Designing a minibinder against the ribosome-binding protein YggL from Hymenobacter

The target is YggL, a 50S ribosome-binding protein from Hymenobacter. The binder covers a surface with three neighboring parts. One is a greasy strand patch around the target's Trp20, Phe51, Phe53, Ala62 and Ile64, with Arg54 and Ala55 at its edge. The second is the chain end from Lys98 to Leu103. The third is a basic stretch including Arg12 and Lys15. The starting binder, a 70-residue helical minibinder, lays helix 1 on the strands, uses helix 2 to span all three parts, and sets acidic loop residues against the basic stretch. All structures and outcomes here are computed; no experiment has checked any of them.

Target sequence: MKKRLRKKLRLREFKTRQWWMNCKFHPGLTEGRADEVKEIFSAFANAQGLFVFRAGSAEGYAFILDGSQHYKTPTEEQRLILTSFLQSLPEVASIEDKGLGYL

Starting binder sequence: MSQNEWFEWLFEALDEFDEEDLKRMIKVLKRYKRLYEEDKDDPDSEEAIKRLEELIKKAEKVLEEKKAAQ

Folding the sequences together gives this model.
Amino acid sequence: MKKRLRKKLRLREFKTRQWWMNCKFHPGLTEGRADEVKEIFSAFANAQGLFVFRAGSAEGYAFILDGSQHYKTPTEEQRLILTSFLQSLPEVASIEDKGLGYL
Amino acid sequence: MSQNEWFEWLFEALDEFDEEDLKRMIKVLKRYKRLYEEDKDDPDSEEAIKRLEELIKKAEKVLEEKKAAQ
């Protein structure tokens, strides 16, 4: 496969990466409130052009942020904006940035 | 994060995705598998295809379990 095609299809050296981050909520958060926080964060990330996959519960969520629909890796600026936003939410006790990964 | 660490984490996390996210994840995984299948000259494609097949199989199993629980 030629380099131009690999670049167009985002293969090998041109693969887009996903961003994985975890958050923990303060103890005692209800499932309903945790779901609201999940949706608030997801909507904010969607506004940045990122899909969000969410795994978790009232104790916390793992988020995978993916820009592959637009052939983009989440930028460092986007990651800072999104981390700051999530940290600003009163329900969030801590955040762990797990970094970028590949499918 | 290494691709092996990413694979292991995602493999475990699939149990905790909601049904809608799981459906979207399956579509994404199948798309990447197809792209690797088209890239026969890439020495990494065979291993990537194996990892993606394992993730897809588990994701589909979890999806069916969630549907059966409704």

1. The first candidate changes three residues of helix 2: methionine 25 to threonine, tyrosine 32 to glutamine and glutamate 38 to valine. It is inferior by the score, so the start remains the working design. Met25 had rested on the target's Phe53, and Tyr32 had hydrogen-bonded to Thr16 and lain against Leu103; Glu38 had hardly any contact. The variant's placement is too uncertain to show new contacts. Losing greasy and aromatic surface at 25 and 32 probably hurts, though the shares can't be separated.

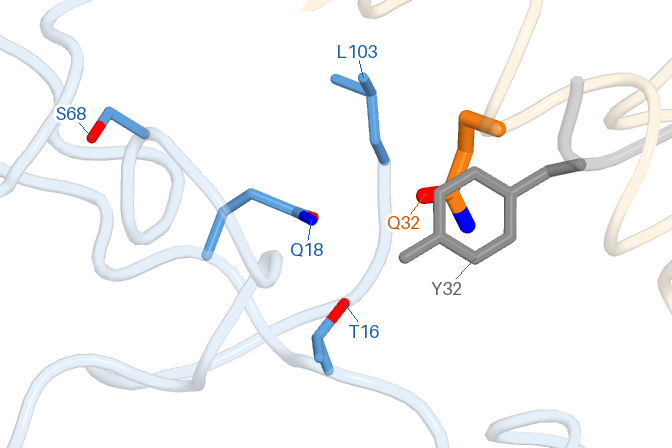
Close-up of tyrosine 32 to glutamine, old side chain gray and new one orange, with the target's Thr16, Gln18, Ser68 and Leu103 in blue. The close-ups each come from a single predicted structure, whose polar contacts are dashed; only those that persist from model to model count as bonds in the text.

2. This candidate combines glutamine 3 to lysine in helix 1, arginine 31 to glutamine in helix 2, and aspartate 42 to glutamate in the loop after helix 2. It is predicted to bind more weakly, and the working design stands. Gln3 had hydrogen-bonded to the backbone of the target's Leu103, Asp42 had paired with Arg12, and Arg31 had only grazed Ser68 and Tyr71. Glutamate keeps the negative charge at 42, so charge alone does not explain the result, and no reliable pose exists to settle it.

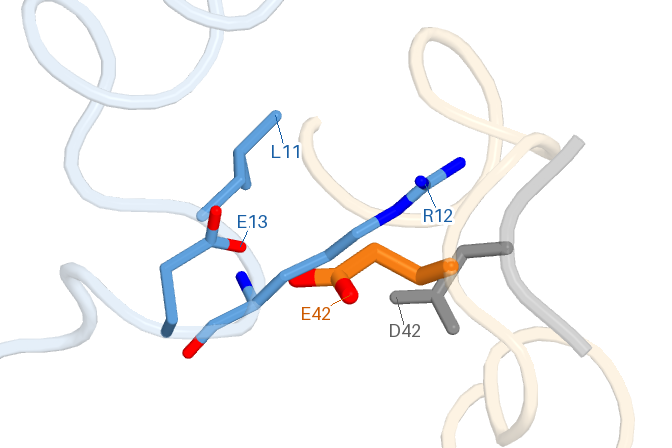
Close-up of aspartate 42 to glutamate, laid onto the earlier design's pose, with the target's Leu11, Arg12 and Glu13.

3. Three helix 2 changes come together here: aspartate 21 to leucine, arginine 24 to alanine and arginine 31 to serine. They are predicted to destabilize the complex, and the working design is kept. Asp21 had bonded to the target's Arg54 through both a salt bridge and a backbone hydrogen bond. Arg24 had covered Phe51 while sitting near the like-charged Arg54. Leucine cannot form the salt bridge and alanine offers little surface for Phe51, which may contribute; the new contacts cannot be read with confidence.

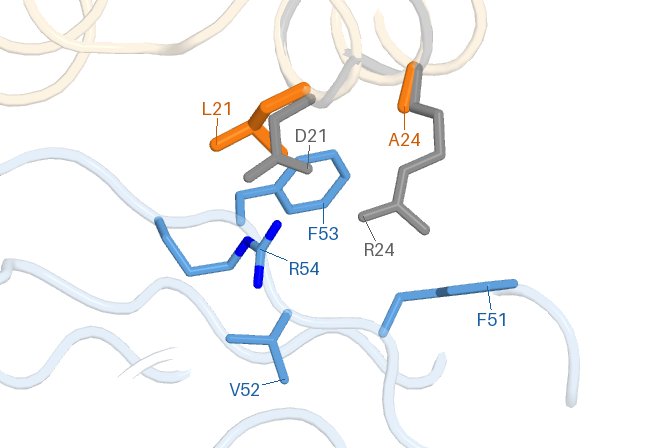
Close-up of aspartate 21 to leucine and arginine 24 to alanine, laid onto the earlier design's pose, with the target's Phe51, Val52, Phe53 and Arg54.

4. Two changes fall in the loop between helices 1 and 2, phenylalanine 17 to aspartate and aspartate 18 to tryptophan; the third is leucine 35 to isoleucine in helix 2. By the score the candidate is inferior, and the working design does not move. Phe17 had covered the target's Phe53, Arg54 and Ala55, while Asp18 had paired with Lys38 and Arg54. A charged residue is a poor match for Phe53, a likely part of the loss. Leu35 had touched Leu11, but its effect is hidden in the group.

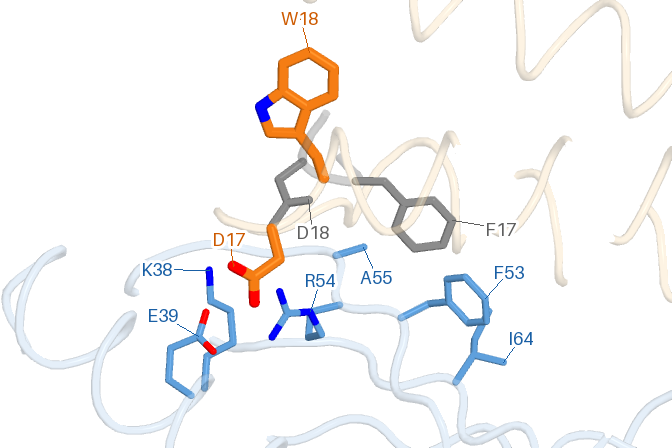
Close-up of phenylalanine 17 to aspartate and aspartate 18 to tryptophan, laid onto the earlier design's pose, with the target's Lys38, Glu39, Phe53, Arg54, Ala55 and Ile64.

5. The next candidate carries aspartate 18 to asparagine in the first loop, tyrosine 32 to phenylalanine in helix 2, and aspartate 41 to leucine in the second loop. It is predicted to bind more weakly than the working design, which is retained. Asparagine has no charge to pair with the target's Lys38 and Arg54. Phenylalanine keeps the ring that met Leu103 but lacks the hydroxyl needed to hydrogen-bond Thr16. Either loss could matter. Asp41 had made only slight contact, and the new pose is unclear.

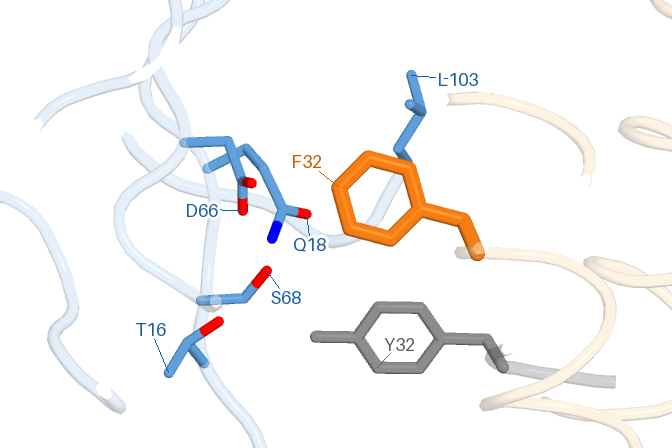
Close-up of tyrosine 32 to phenylalanine, with the target's Thr16, Gln18, Asp66, Ser68 and Leu103.

6. Here tryptophan 6 becomes tyrosine in helix 1, arginine 24 becomes methionine in helix 2, and aspartate 44 becomes glutamate in helix 3. The candidate is predicted to stabilize the complex by a large margin and becomes the working design. Tyr6 still covers the target's Gln18, Trp20 and Ile64, and adds a hydrogen bond to Gln18. Met24 reaches Phe51, Phe53 and Gln69; swapping a charge near Arg54 for a long greasy chain plausibly helps. Residue 44 has no steady contact before or after. The three changes are not tested apart.

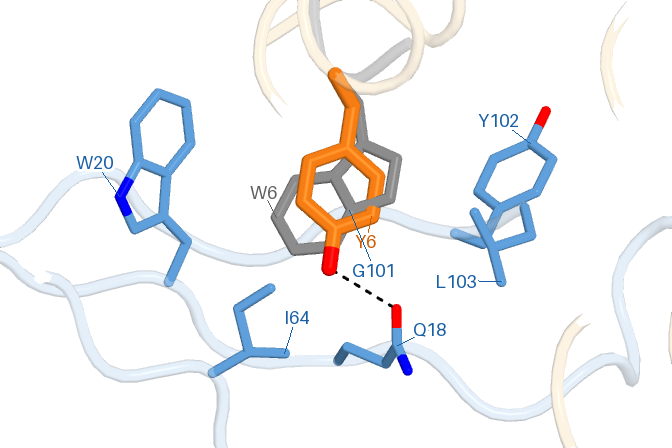
Close-up of tryptophan 6 to tyrosine, with the target's Gln18, Trp20, Ile64, Gly101, Tyr102 and Leu103.

7. Leucine 35 to methionine in helix 2, lysine 40 to proline in the second loop and leucine 52 to asparagine in helix 3 make up this candidate. It is far superior by the score and replaces the working design. Met35 holds the same target neighbors as before, Leu11 and Lys15. Position 40 touches nothing steadily, and Asn52 has less contact with Leu103 than leucine had. Meanwhile the binder's unchanged Glu44 gains a salt bridge with Lys15 and a hydrogen bond to Tyr102. The contacts do not show which change drives the gain.

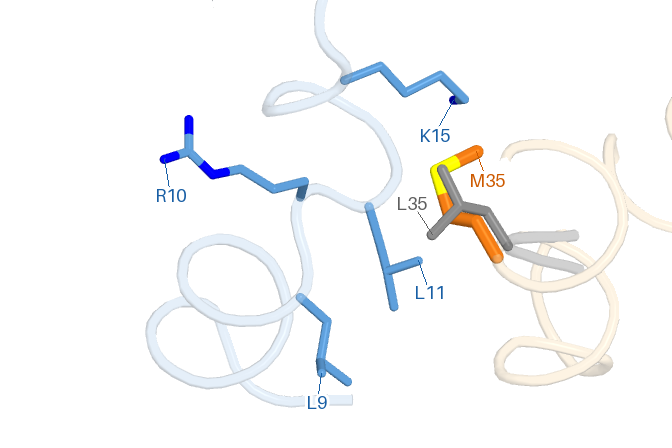
Close-up of leucine 35 to methionine, with the target's Leu9, Arg10, Leu11 and Lys15.

8. Leucine 10 to glutamate in helix 1, phenylalanine 17 to methionine in the first loop, and arginine 31 to glutamine in helix 2 are tried together. The complex is predicted to be strongly destabilized, so the working design holds. The whole pose shifts. Met17 keeps the target's Phe53 and Ala55 but loses Arg54, and Gln31 gives up hydrogen bonds to Ser68 for contact with Arg10. Those lost bonds may count, but the shift prevents assigning blame.

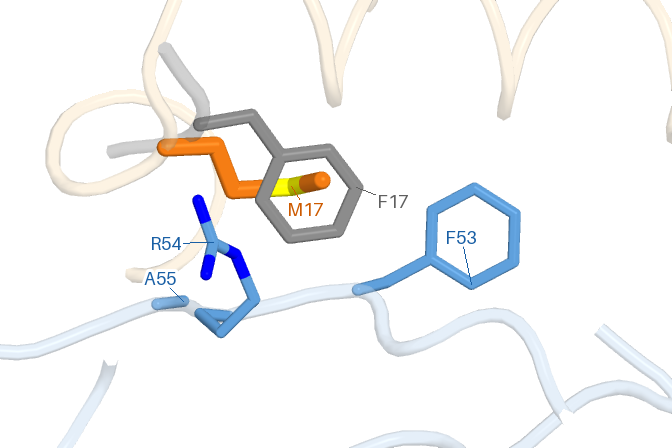
Close-up of phenylalanine 17 to methionine, with the target's Phe53, Arg54 and Ala55.

9. Two helix 2 changes, arginine 31 to lysine and glutamate 38 to tyrosine, join leucine 55 to valine in helix 3. The candidate is predicted to bind far more weakly, and the working design stays. Arg31 had hydrogen-bonded to the target's Ser68, side chain and backbone; Lys31 loses both bonds and lies near the like-charged Arg10, a probable cost. Tyr38 finds a new neighbor in Leu9, which does not rescue the group. Residue 55 had little contact to lose.

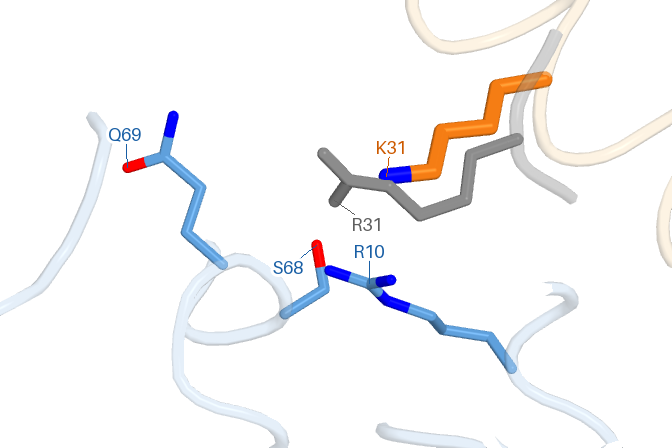
Close-up of arginine 31 to lysine, with the target's Arg10, Ser68 and Gln69.

10. This candidate has glutamine 3 to leucine in helix 1, tyrosine 36 to valine in helix 2 and asparagine 52 to aspartate in helix 3. By the score it is far inferior, leaving the working design in place. Tyr36 had covered the target's Lys15 and Leu103 and hydrogen-bonded to the backbone of Leu103. Valine is smaller and has no polar group to form that bond, a likely contributor. Gln3 had lain against Tyr102, while Asn52 had made little contact. The model does not settle on a new arrangement.

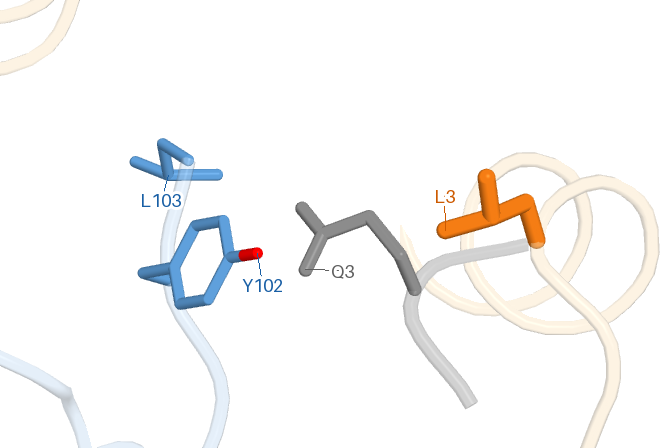
Close-up of glutamine 3 to leucine, laid onto the earlier design's pose, with the target's Tyr102 and Leu103.

11. Aspartate 21 to isoleucine in helix 2, aspartate 39 to glutamate in the second loop and glutamate 44 to arginine in helix 3 are combined. A large loss of stability is predicted, and the working design is unchanged. Glu44 had paired with the target's Lys15; arginine puts a positive charge where a negative one served, which probably hurts. Isoleucine also cannot keep Asp21's salt bridge with Arg54. Glu39 preserves the charge that faced Arg12. The pose is too uncertain to divide the loss.

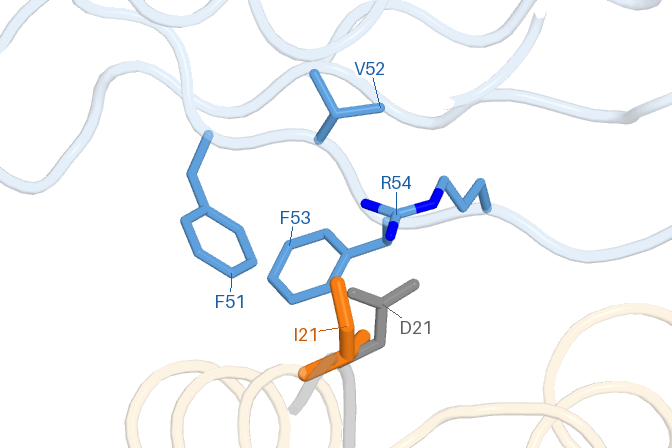
Close-up of aspartate 21 to isoleucine, with the target's Phe51, Val52, Phe53 and Arg54.

12. Next come aspartate 21 to proline and glutamate 38 to aspartate, both in helix 2, with aspartate 42 to threonine in the second loop. The candidate is far inferior by the score; the working design remains. Pro21 loses the bonds to the target's Arg54 and only brushes Phe51 and Phe53. Thr42 loses Arg12 altogether. Proline is also known to disrupt helices, so it is a reasonable suspect, though not an isolated one. Residue 38 matters little by its contacts.

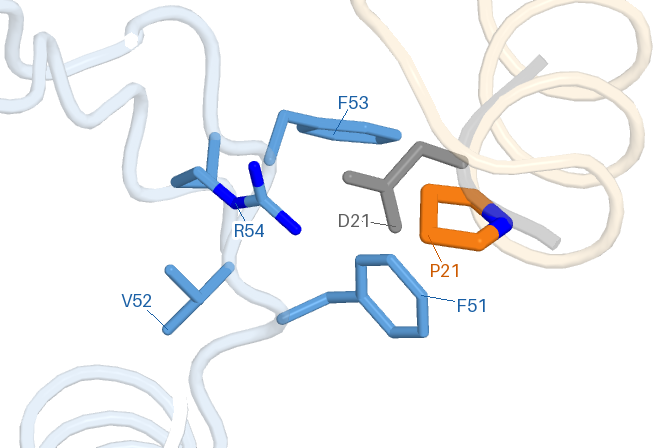
Close-up of aspartate 21 to proline, with the target's Phe51, Val52, Phe53 and Arg54.

13. Phenylalanine 17 to histidine in the first loop is joined by aspartate 21 to glutamate and methionine 25 to aspartate in helix 2. Predicted binding is far weaker, and the working design is kept. Both Phe17 and Met25 had rested on the target's Phe53. Placing a charged aspartate at 25 likely costs greasy contact there, and histidine is more polar than phenylalanine. Glu21 retains its acid, but no dependable pose shows whether it still reaches Arg54.

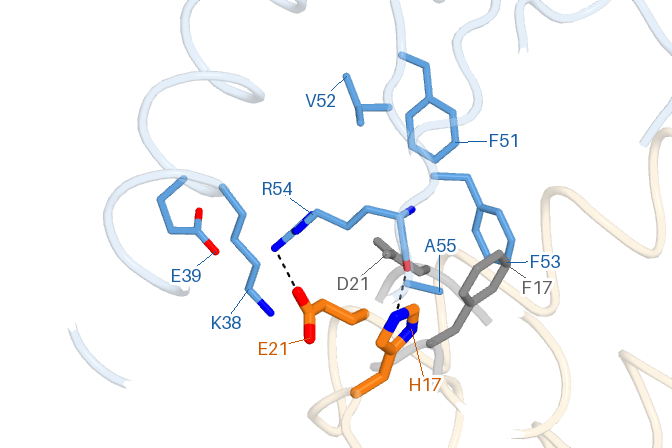
Close-up of aspartate 21 to glutamate and phenylalanine 17 to histidine, with the target's Lys38, Glu39, Phe51, Val52, Phe53, Arg54 and Ala55.

14. Methionine 1 to isoleucine at the loose start of the chain accompanies two helix 2 changes, aspartate 21 to methionine and leucine 29 to valine. The score is essentially level with that of the working design, which is not replaced. Ile1 keeps the target's Trp20 and Leu100, adds Lys98, Gly99 and Gly101, and forms a backbone-to-backbone hydrogen bond with Leu100. Met21 loses the polar bonds to Arg54 but covers Phe51, Phe53 and Arg54. Val29 has less contact with Leu103. Gains and losses seem to offset each other.

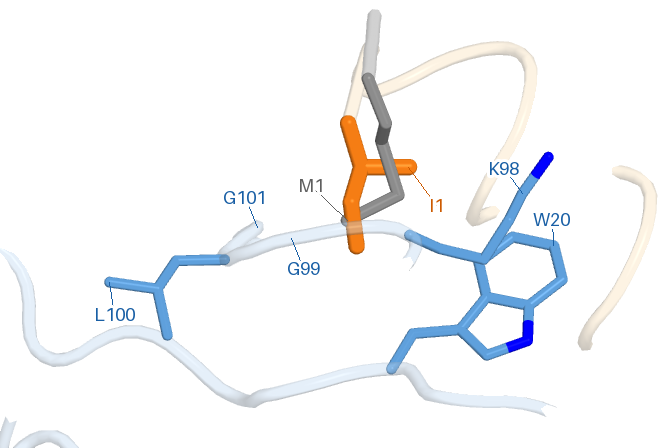
Close-up of methionine 1 to isoleucine, with the target's Trp20, Lys98, Gly99, Leu100 and Gly101.

15. Aspartate 18 to glutamate in the first loop, methionine 35 to tyrosine in helix 2 and aspartate 42 to serine in the second loop form this candidate. It is predicted to bind more weakly than the working design, which stands. Tyr35 leaves the target's Leu11 and Lys15 for Arg10. Glu18 trades Arg54 for Lys38 and lies near the target's acidic Asp35. Uncharged Ser42 can no longer pair with Arg12, a plausible part of the loss.

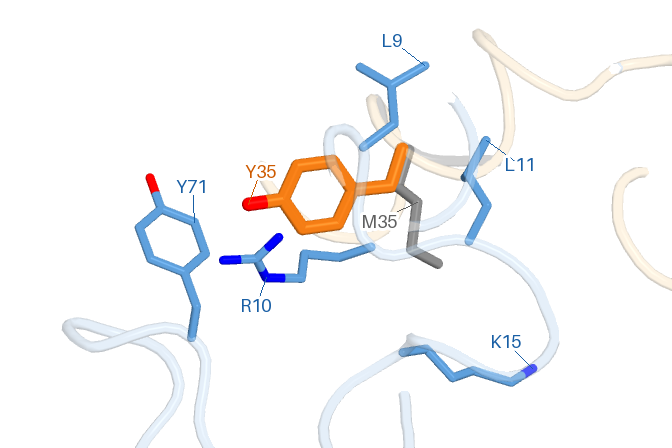
Close-up of methionine 35 to tyrosine, with the target's Leu9, Arg10, Leu11, Lys15 and Tyr71.

16. Helix 1 takes two changes, glutamate 5 to glutamine and glutamate 16 to aspartate, alongside aspartate 42 to serine in the second loop. The complex is predicted to be much less stable, and the working design carries on. Gln5 loses both the salt bridge with the target's Lys98 and the contact with Trp20. Asp16, one carbon shorter, still meets Ala55 but drops its hydrogen bond to the backbone of Gly56. Ser42 again loses Arg12. Removing two negative charges from beside basic residues probably weakens the fit.

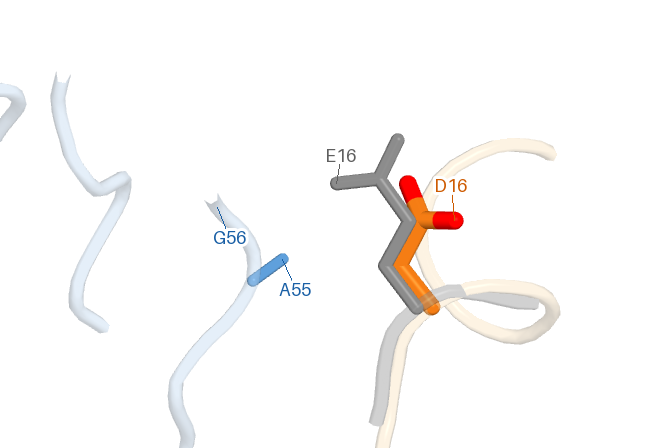
Close-up of glutamate 16 to aspartate, with the target's Ala55 and Gly56.

17. Tyrosine 6 to glutamate and leucine 10 to arginine alter helix 1, while methionine 25 to alanine alters helix 2. This candidate is far inferior by the score, and the working design persists. Tyr6 had hydrogen-bonded to the target's Gln18 and covered Ile64, Gly101, Tyr102 and Leu103; a charged glutamate suits that mostly greasy setting poorly. Ala25 offers Phe53 less surface than methionine. Leu10 had made only marginal contact. The new pose cannot be trusted, so these remain likely causes.

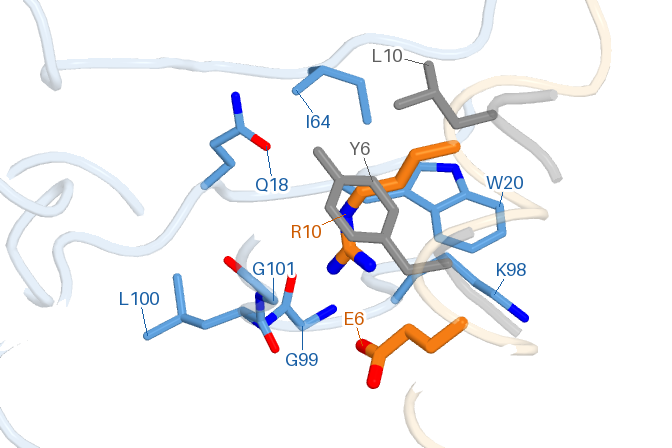
Close-up of tyrosine 6 to glutamate and leucine 10 to arginine, laid onto the earlier design's pose, with the target's Gln18, Trp20, Ile64, Lys98, Gly99, Leu100 and Gly101.

18. Aspartate 21 to glutamate and arginine 31 to valine, in helix 2, are paired with aspartate 39 to glycine in the second loop. The candidate is predicted to destabilize the complex, and the working design is retained. Glu21 keeps the salt bridge and backbone hydrogen bond to the target's Arg54 and adds contact with Phe51. Val31 loses the hydrogen bonds to Ser68, and Gly39 loses Leu11 and the salt bridge with Arg12. The losses at 31 and 39 look the likelier causes.

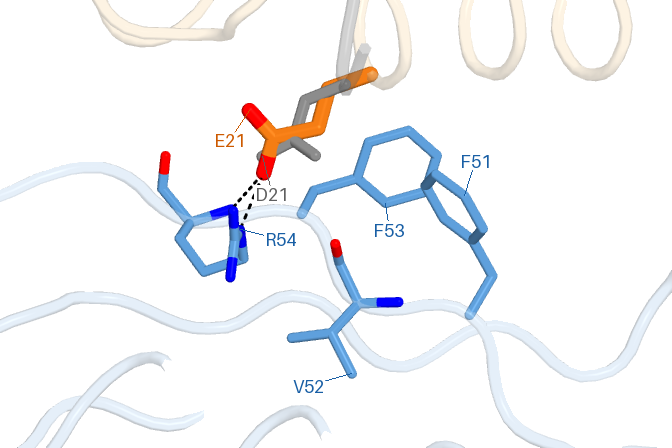
Close-up of aspartate 21 to glutamate, with the target's Phe51, Val52, Phe53 and Arg54.

19. Glutamate 20 to glutamine and tyrosine 36 to lysine in helix 2 come with aspartate 39 to glutamate in the second loop. Predicted binding is far weaker, and the working design is not displaced. Lys36 still hydrogen-bonds to the backbone of the target's Leu103, but loses the contact with Lys15 and Leu103 that the tyrosine ring had made. Glu39 keeps Leu11 and Arg12, so its contacts do not explain the drop. A positive charge in place of an aromatic ring near Lys15 may.

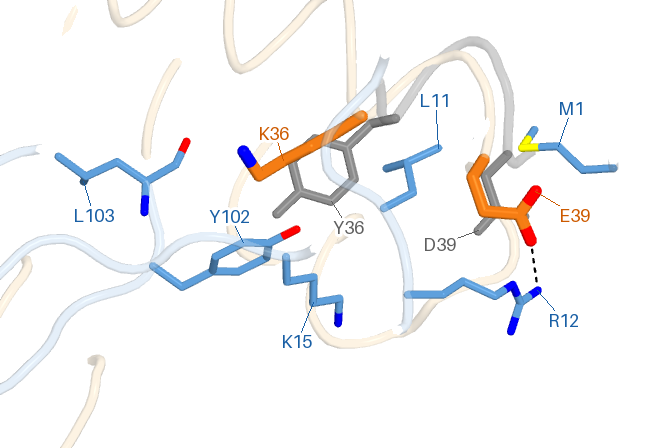
Close-up of tyrosine 36 to lysine and aspartate 39 to glutamate, with the target's Met1, Leu11, Arg12, Lys15, Tyr102 and Leu103.

The best design overall is the seventh candidate. It differs from the start by Tyr6, Met24, Met35, Pro40, Glu44 and Asn52, and its predicted standing is far better.

Final binder sequence: MSQNEYFEWLFEALDEFDEEDLKMMIKVLKRYKRMYEEDPDDPESEEAIKRNEELIKKAEKVLEEKKAAQ

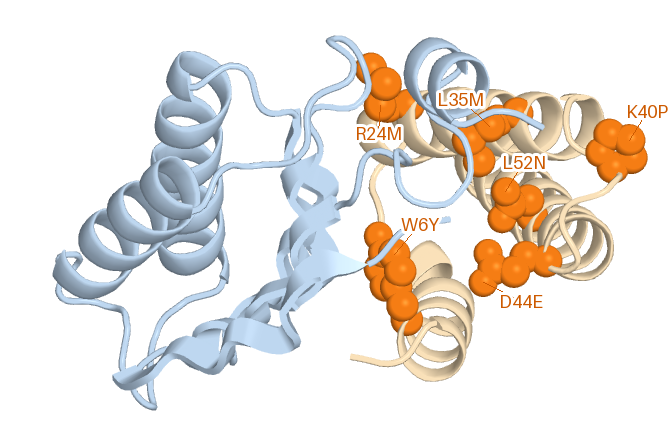
The whole final complex, with the target pale blue, the binder pale orange, and the side chains that differ from the start shown as orange spheres.

What this target wants from a binder, as far as the predictions go, is a greasy center with well-placed charges around it. Against the target's Phe51 and Phe53, they favor an aromatic residue at 17 and methionine at 24 and 25; polar, charged or small replacements there appear only in weaker candidates. At 6, tyrosine suits the mix of Gln18, Ile64 and the chain end, while glutamate appears in a much weaker group. Tyrosines at 32 and 36 combine ring contact with hydrogen bonding, and no replacement tried at either kept pace. Methionine at 35 serves Leu11 and Lys15.

Around the rim, the predictions favor acids: Glu5 facing Lys98, Asp18 facing Arg54, Asp39 and Asp42 facing Arg12, and Glu44 facing Lys15. Length may matter too, since glutamate at 39 or 42 occurs only in weaker groups. Position 21 is more forgiving: aspartate bonds to Arg54, yet methionine sits in a candidate that scores level. Arginine at 31 is favored for its bonds to Ser68. Best avoided are uncharged residues in place of the acids facing Arg12, positive charge near Lys15, and proline within helix 2. Because every candidate carried three changes, these are leanings, not isolated effects.